# Editing a minibinder against a Bifidobacterium ASCH domain

A cysteine sits on a helix of our target, an ASCH domain-containing protein from Bifidobacterium. It shares the site with a leucine, a tyrosine and several charged side chains.

Target sequence: MTAKMRDEFAFLIRDGKKHYEIRAESLDGAQAIRYVSAIDGRELGMYRIGKASRRGRDDDDALICLAAISPDDFHDLFPRPEEGGPSILWVAEILEPITVEQLMEEKR

Starting minibinder, 79 residues: SDEAYRLYNAITKNPNLSQDELDYYFDIAVKAISSFDKEMEEVRKKGGADAAKKLAELDKKKDQYQTLLPMAHRKQMEQ

Backbone model:
């Protein structure tokens, strides 16, 4: 799965400060995620992810802590349902960095 | 911190945790992280000669709880 991400959030993953991918779009069945810069599309890293689950969008404090971003950034990305935002979000743990070569070898 | 260490032990060393106990430990970690974030914001606003040192100390304490979130979350999902 390929996803756009703000550079500063990708730095949090690299630095061990952010451990979860959170999206409105389904992560079901995804085993890896490839991040590209929202600004210029350059590679920001590729990671194995854990089993995706759903969480109610109204669980603000838990979601913000899992996302490891500011509350303001979180609310900008994921408005409340009464503001037209999603009612649920998909959550998956970000695990070890991987390469395309590693993924292709595992498929053999 | 002593609390983070006790949470780590409670989550990792008890194979028979109920869902209510896991939810409770997860909530403690969330509340601690939120509290440290609030305190760090106050230190940033106040500034001063020791601000960088205080922020580093708070961030280190916060990180102890941040690493507990995956541990608790994984066990919640195993139910």
């Amino acid at each position: 799965m390929t996803a756009k991400m703000r550079d500063e959030f990708a730095f949090l993953i690299r630095d061990g400060k952010k451990h979860y991918e959170i999206r409105a779009e389904s992560l079901d069945g995804a085993q890896a995620i490839r991040y590209v810069s929202a600004i210029d599309g350059r590679e920001l890293g590729m990671y194995r992810i854990g089993k995706a689950s759903r969480r109610g969008r109204d669980d603000d404090d838990a979601l913000i802590c899992l996302a490891a971003i500011s509350p303001d950034d979180f609310h900008d990305l994921f408005p409340r349902p009464e503001e037209g935002g999603p009612s649920i979000l998909w959550v998956a743990e970000i695990l070890e960095p991987i390469t395309v070569e590693q993924l292709m070898e595992e498929k053999r | 911190s002593d609390e983070a260490y006790r949470l780590y032990n409670a989550i990792t060393k008890n194979p028979n945790l109920s869902q209510d106990e896991l939810d409770y430990y997860f909530d403690i970690a969330v509340k601690a992280i939120s509290s440290f974030d609030k305190e760090m914001e106050e230190v940033r606003k106040k500034g001063g000669a020791d601000a960088a040192k205080k922020l580093a100390e708070l961030d280190k304490k916060k990180d102890q709880y941040q690493t507990l979130l995956p541990m608790a979350h994984r066990k919640q999902m195993e139910q």

Every structure and outcome here is a prediction from a modelled interface, and none is measured.

The binder's second helix lies against the target helix bearing Cys65, while its third helix reaches target Lys17, Tyr20 and Glu93. Each candidate edits the current lead, initially the starting binder, and is compared with it.

## Leu69Met

Q: Binder Leu69, on helix 3, rests against target Cys65 and Leu66. Can methionine do the same job?

A: The candidate ranks lower, and the model cannot place it reliably. Leucine's branched shape may fit this patch better than a flexible chain.

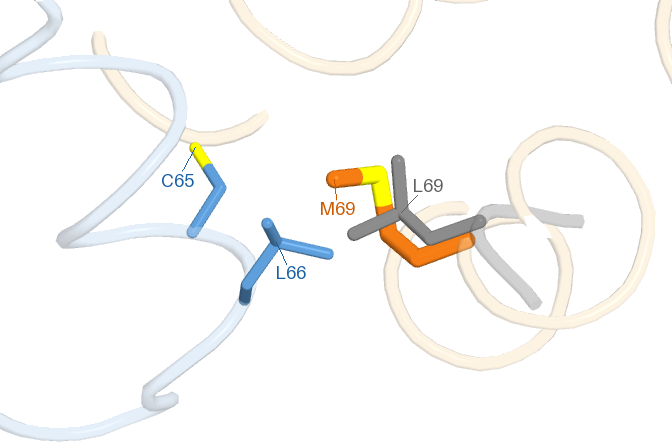
Leu69Met beside target Cys65 and Leu66, with the old side chain gray, the new one orange and target residues blue. Here and below, any dashes link polar atoms that lie close in one sampled model; a bond that most other predictions lack is treated as absent in the text.

## Phe26Met

Q: Binder Phe26, on helix 2, lies against target Arg55, Ala62 and Leu66. What does methionine do here?

A: Predicted binding is weaker, with no dependable pose. Methionine is also nonpolar, so the broad, flat ring is probably what is missed.

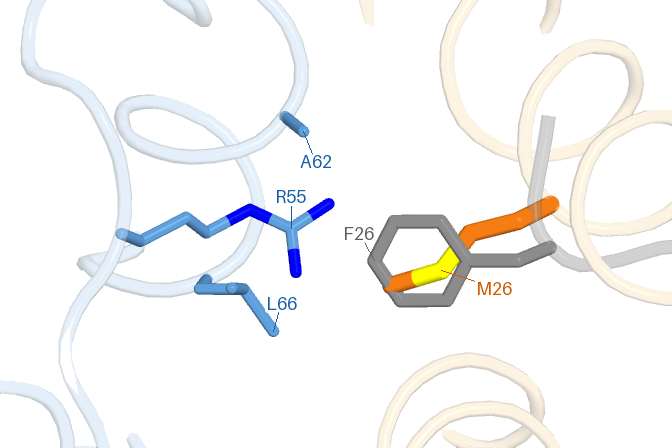
Phe26Met with target Arg55, Ala62 and Leu66.

## Val30His and Pro70Ile

Q: Binder Val30, on helix 2, touches target Asp61, Ala62 and Cys65, and binder Pro70, on helix 3, touches target Tyr20. What if they become histidine and isoleucine?

A: The pair ranks far worse, and its placement is uncertain. Histidine may crowd the target helix, but the edits cannot be judged separately.

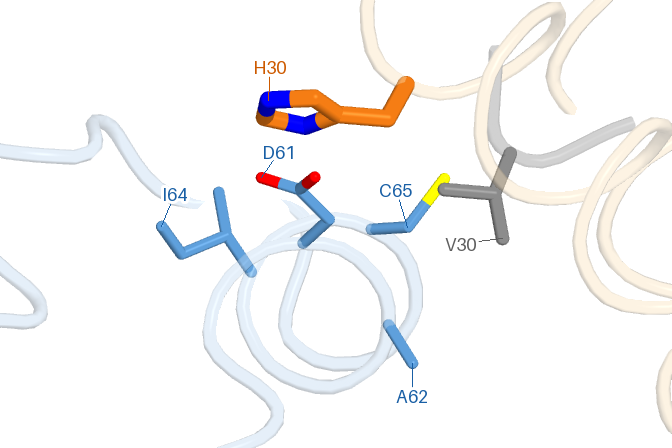
Val30His with target Asp61, Ala62, Ile64 and Cys65.

## Arg74His

Q: Binder Arg74, on helix 3, forms a salt bridge with target Glu93. Can histidine stand in?

A: The edit is predicted to be severely damaging, and no trustworthy complex emerges. Shorter and mostly neutral, histidine probably cannot maintain the charge pair.

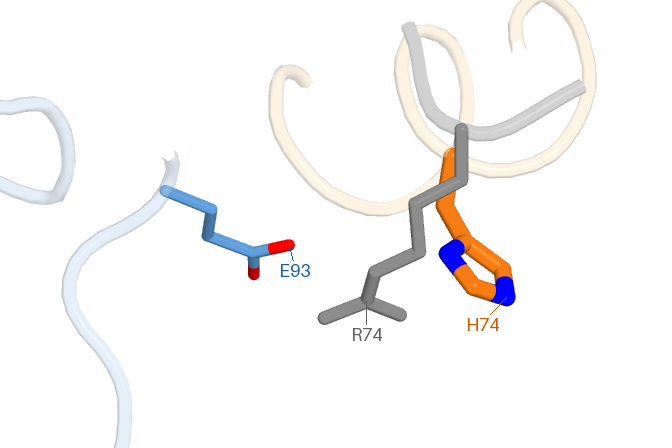
Arg74His with target Glu93.

## His73Tyr and Met77Asn

Q: On binder helix 3, His73 leans on and hydrogen-bonds to target Tyr20, while Met77 covers target Lys51 and Ser53. How do tyrosine and asparagine fare in their places?

A: They rank lower. Tyr73 contacts target Tyr20, Leu66 and Val91 and hydrogen-bonds to target Ser53, which Asn77 only grazes. The gains apparently do not repay the lost bond to Tyr20, the lost methionine packing, or both.

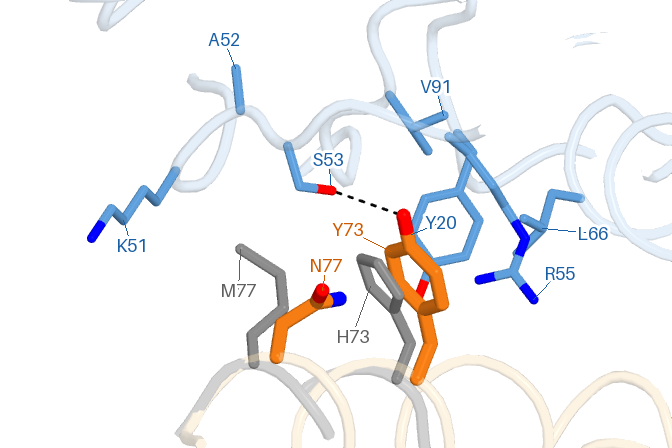
His73Tyr and Met77Asn with target residues including Tyr20, Lys51, Ser53, Leu66 and Val91.

## Ile33Val and Arg74Asn

Q: Binder Ile33, on helix 2, touches target Cys65, and binder Arg74 pairs with target Glu93. What follows from shortening them to valine and asparagine?

A: Predicted binding is much weaker, and the pose is unresolved. Losing the salt bridge could explain this, as with Arg74His, though valine's share is unknown.

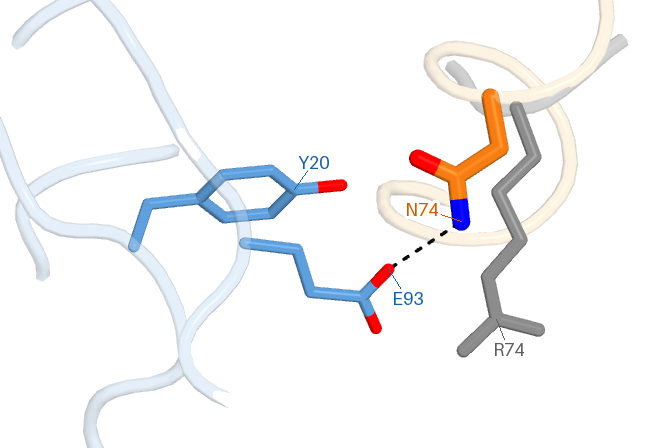
Arg74Asn with target Tyr20 and Glu93.

## Pro70Arg

Q: Binder Pro70 sits against target Tyr20. What happens with a long, charged arginine there?

A: This candidate ranks far higher and becomes the current lead. Arg70 still touches target Tyr20, and now rests on and hydrogen-bonds to target His19. Its reach and polar tip probably help, and removing proline may also steady the helix.

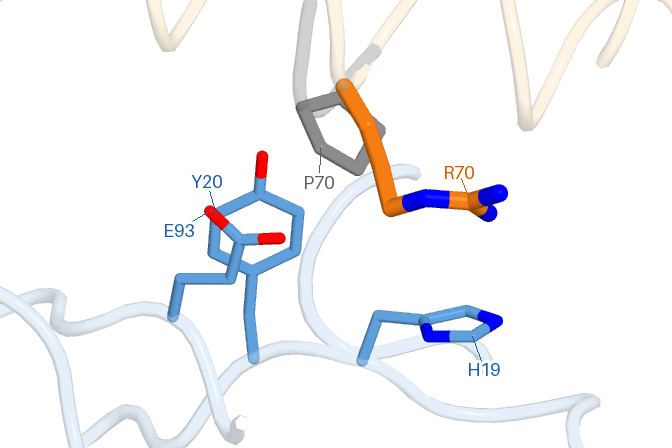
Pro70Arg with target His19, Tyr20 and Glu93.

## Phe26Leu and Val30Leu

Q: Binder Phe26 meets target Arg55, Ala62 and Leu66, and binder Val30 meets target Asp61, Ala62 and Cys65. Does leucine suit both positions?

A: The candidate ranks far lower and finds no reliable pose. Both positions stay nonpolar, which suggests that shape matters, although either edit could be responsible.

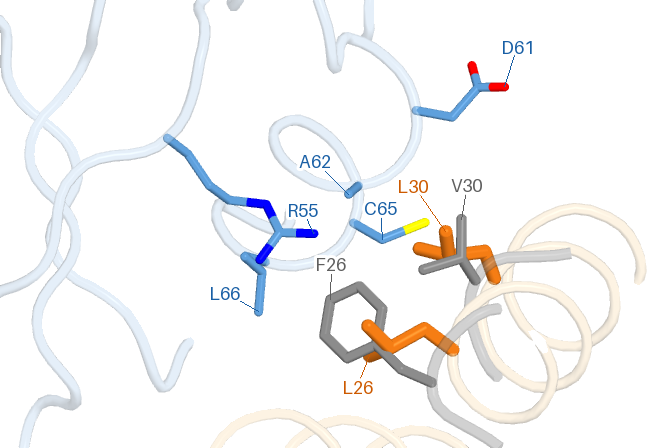
Phe26Leu and Val30Leu with target Arg55, Asp61, Ala62, Cys65 and Leu66.

## Ile28Thr

Q: Binder Ile28, on helix 2, makes no lasting target contact. Does a smaller, polar threonine matter?

A: The rank is about the same, so the current lead stays. Threonine also makes no regular contact, which probably explains the indifference.

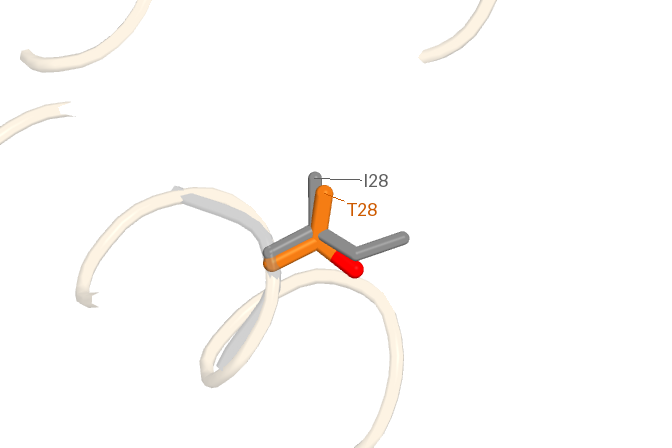
Ile28Thr, with no target residue near enough to draw.

## His73Phe

Q: Binder His73 offers target Tyr20 both a ring and a hydrogen bond. What about phenylalanine?

A: It ranks worse. Phe73 touches target Tyr20, Leu66 and Val91, but the hydrogen bond is gone, and binder Phe26 loses contact with target Leu66. As with tyrosine, a larger ring seems a poor trade for histidine's bond to Tyr20.

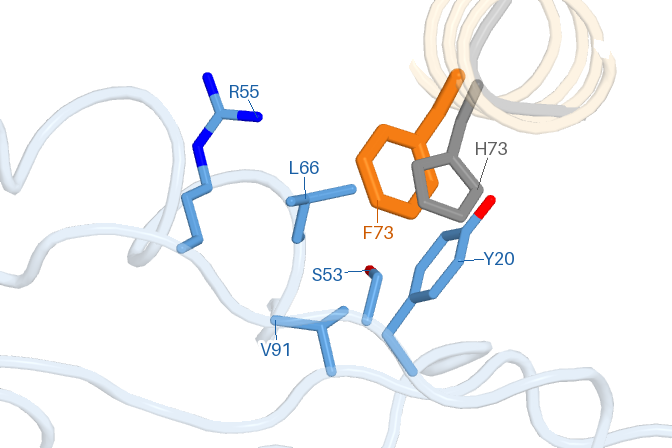
His73Phe with target Tyr20, Ser53, Arg55, Leu66 and Val91.

## Ser34Thr and Asp37Met

Q: On binder helix 2, Ser34 brushes target Cys65, and Asp37 has no consistent target partner. What do threonine and methionine do there?

A: The pair is predicted to be advantageous, and both edits join Pro70Arg in the current lead. Met37 settles against target Ile64 and Pro71, while Thr34 only skims target Asp61 and Cys65. The new nonpolar packing is a plausible cause, but neither edit is tested alone.

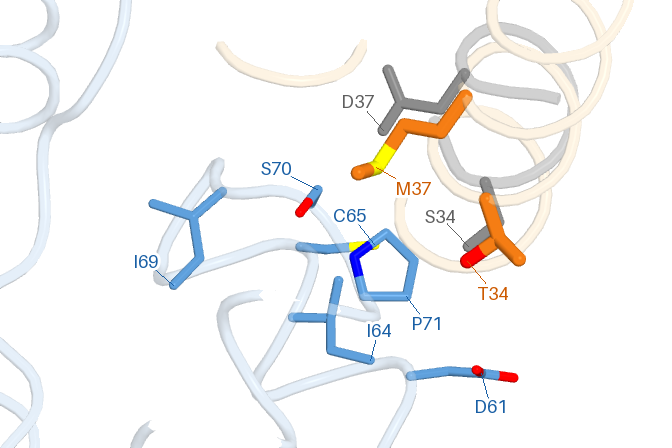
Ser34Thr and Asp37Met with target residues including Asp61, Ile64, Cys65 and Pro71.

## Gly48Asp and Lys60Phe

Q: Binder Gly48, in a loop, and Lys60, on helix 3, lack persistent target contacts. What if they become aspartate and phenylalanine?

A: Predicted binding hardly changes, and the edits are not kept. Neither new side chain engages the target, presumably why the altered charge and bulk count for little.

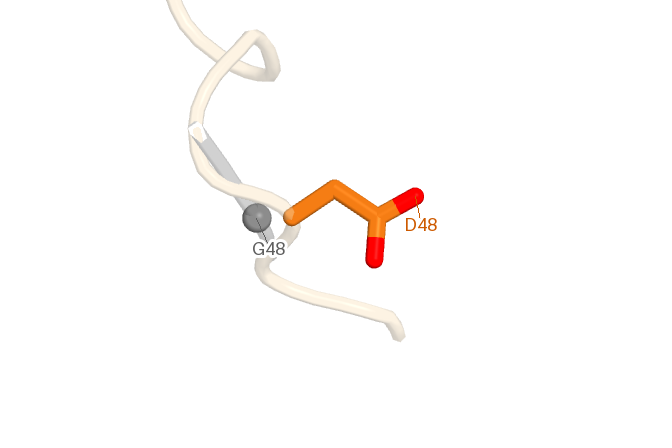
Gly48Asp, with no target residue within drawing distance.

## Leu69Ile

Q: Binder Leu69 spans target Cys65 and Leu66. How does its isomer isoleucine compare?

A: It ranks lower. Ile69 keeps target Leu66 but loses Cys65. Together with the methionine result, this suggests that leucine's particular branching lets it reach both.

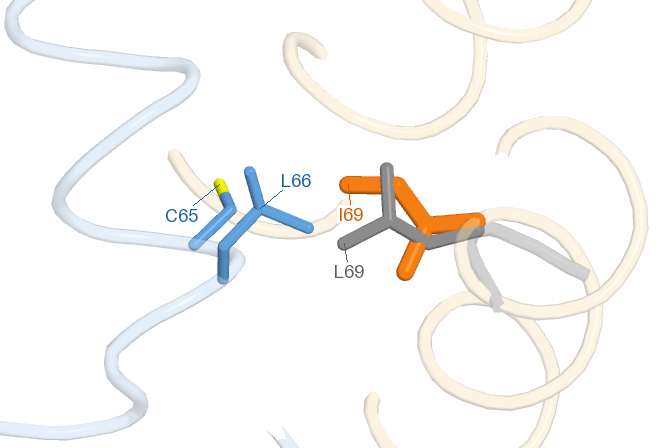
Leu69Ile with target Cys65 and Leu66.

## Phe26Tyr

Q: The ring of binder Phe26 contacts target Arg55, Ala62 and Leu66. What does adding tyrosine's hydroxyl do?

A: Predicted binding is weaker. Tyr26 hydrogen-bonds to target Arg55 and still touches it and Ala62, but lets go of Leu66. That nonpolar contact may be worth more than the new bond.

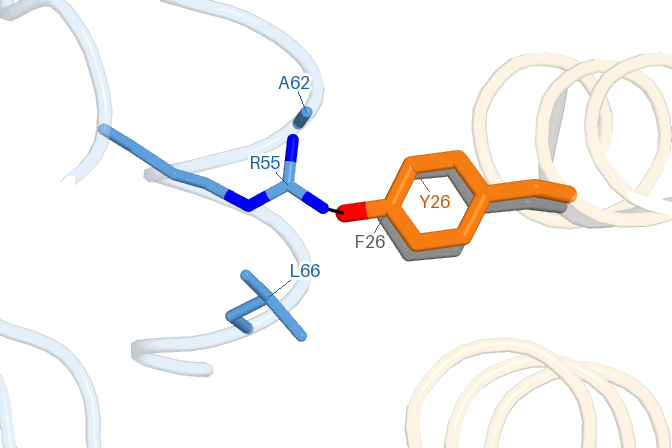
Phe26Tyr with target Arg55, Ala62 and Leu66.

## Phe26Arg and Asp63Gln

Q: Binder Phe26 adjoins target Arg55, Ala62 and Leu66, while binder Asp63, on helix 3, lies against target Lys17 in a salt bridge. Suppose they become arginine and glutamine?

A: The combination ranks far worse. Arg26 loses the ring's packing and brings positive charge close to target Arg55. Gln63 still touches target Lys17, without the salt bridge. Any of these changes could contribute.

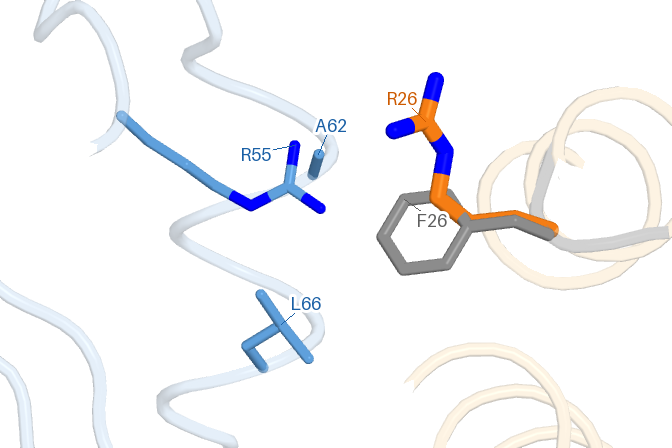
Phe26Arg with target Arg55, Ala62 and Leu66.

## Glu39Gln

Q: Binder Glu39, on helix 2, has no stable target contact. Does removing its charge with glutamine matter?

A: The edit is predicted to be tolerated, ranking about level, and is not adopted. Gln39 likewise finds no target partner, so this charge seems unimportant.

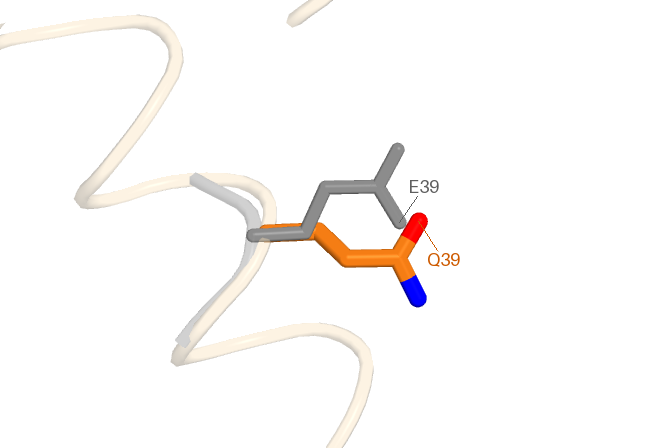
Glu39Gln, with no target residue close enough to show.

## Ala10Glu

Q: Binder Ala10, on helix 1, holds no target residue. What does glutamate bring?

A: The ranking scarcely moves, and alanine stays. Glu10 also lies outside the interface, the likely reason.

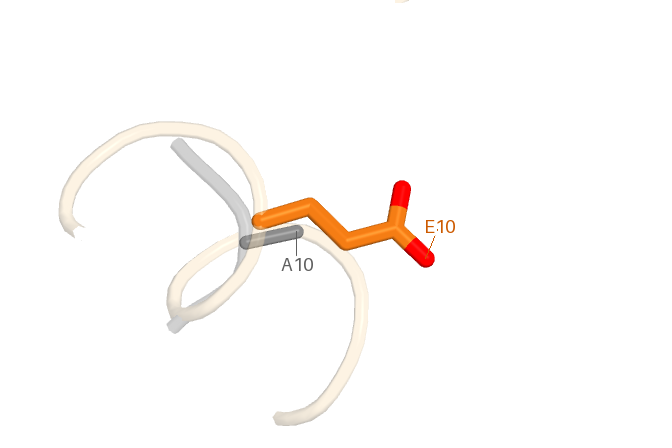
Ala10Glu, with no target residue near enough to appear.

## Ile28Thr on the current lead

Q: Binder Ile28 still lacks a regular target contact. Does threonine behave differently now that binder Thr34 and Met37 are present?

A: Again the candidate ranks about the same and is set aside. Thr28 gains no contact, so those edits apparently leave its role unchanged.

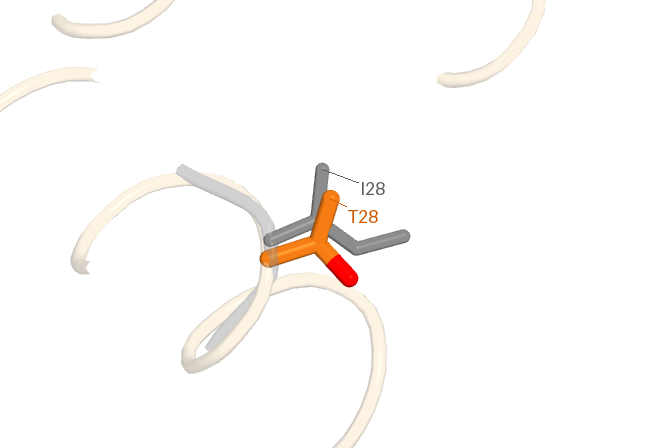
Ile28Thr, with the target too distant to draw.

## Lys13Gly

Q: Binder Lys13, on helix 1, makes no sustained target contact. What if glycine removes the side chain?

A: Predicted binding is essentially unchanged, and the current lead stands. Gly13 has no target partner either. Glycine can loosen a helix, but no such cost shows in this ranking.

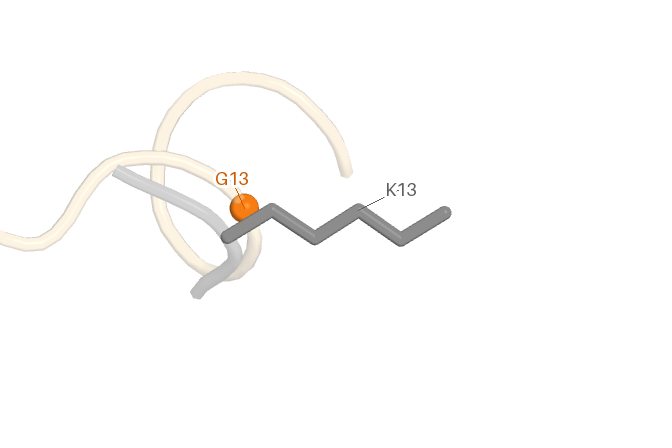
Lys13Gly, with no target residue in drawing range.

## What this target wants from a binder

The best design carries Ser34Thr, Asp37Met and Pro70Arg. It ranks far higher than the start, and its interface is predicted with confidence.

Final sequence: SDEAYRLYNAITKNPNLSQDELDYYFDIAVKAITSFMKEMEEVRKKGGADAAKKLAELDKKKDQYQTLLRMAHRKQMEQ

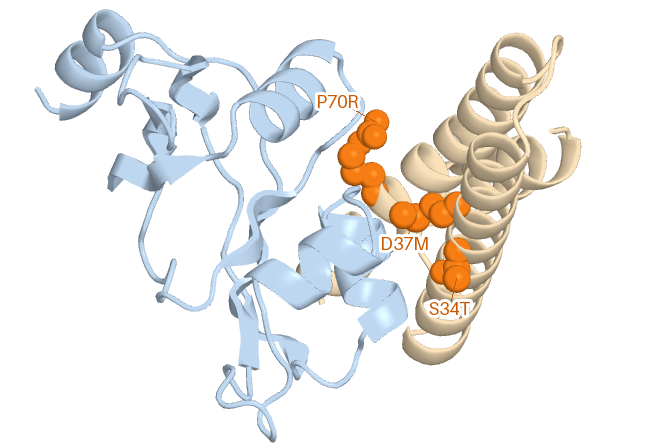
The final complex, with the target pale blue, the binder pale orange and side chains that differ from the start as orange spheres.

Against the target helix bearing Cys65 and Leu66, the predictions favor nonpolar binder side chains of particular shapes: phenylalanine at 26 and leucine at 69. Binder Val30 and Ile33 fill out this patch, and Met37 extends it to target Ile64 and Pro71, though these positions are tested only in paired edits.

Around that patch, they favor matched polar partners: binder Arg70 for target His19, binder His73 for target Tyr20, and binder Arg74 for target Glu93. The final model also pairs binder Asp59 and Asp63 with target Lys17, hydrogen-bonds binder Gln66 to the backbone of target Cys65, and lays binder Met77 over target Lys51 and Ser53. No candidate isolates the worth of these last contacts.

The predictions argue against giving up the salt bridge to target Glu93, enlarging the ring at binder position 73, or making even conservative swaps at 26 and 69. Positive charge beside target Arg55 is probably also best avoided, while the edits tried away from the interface make little predicted difference.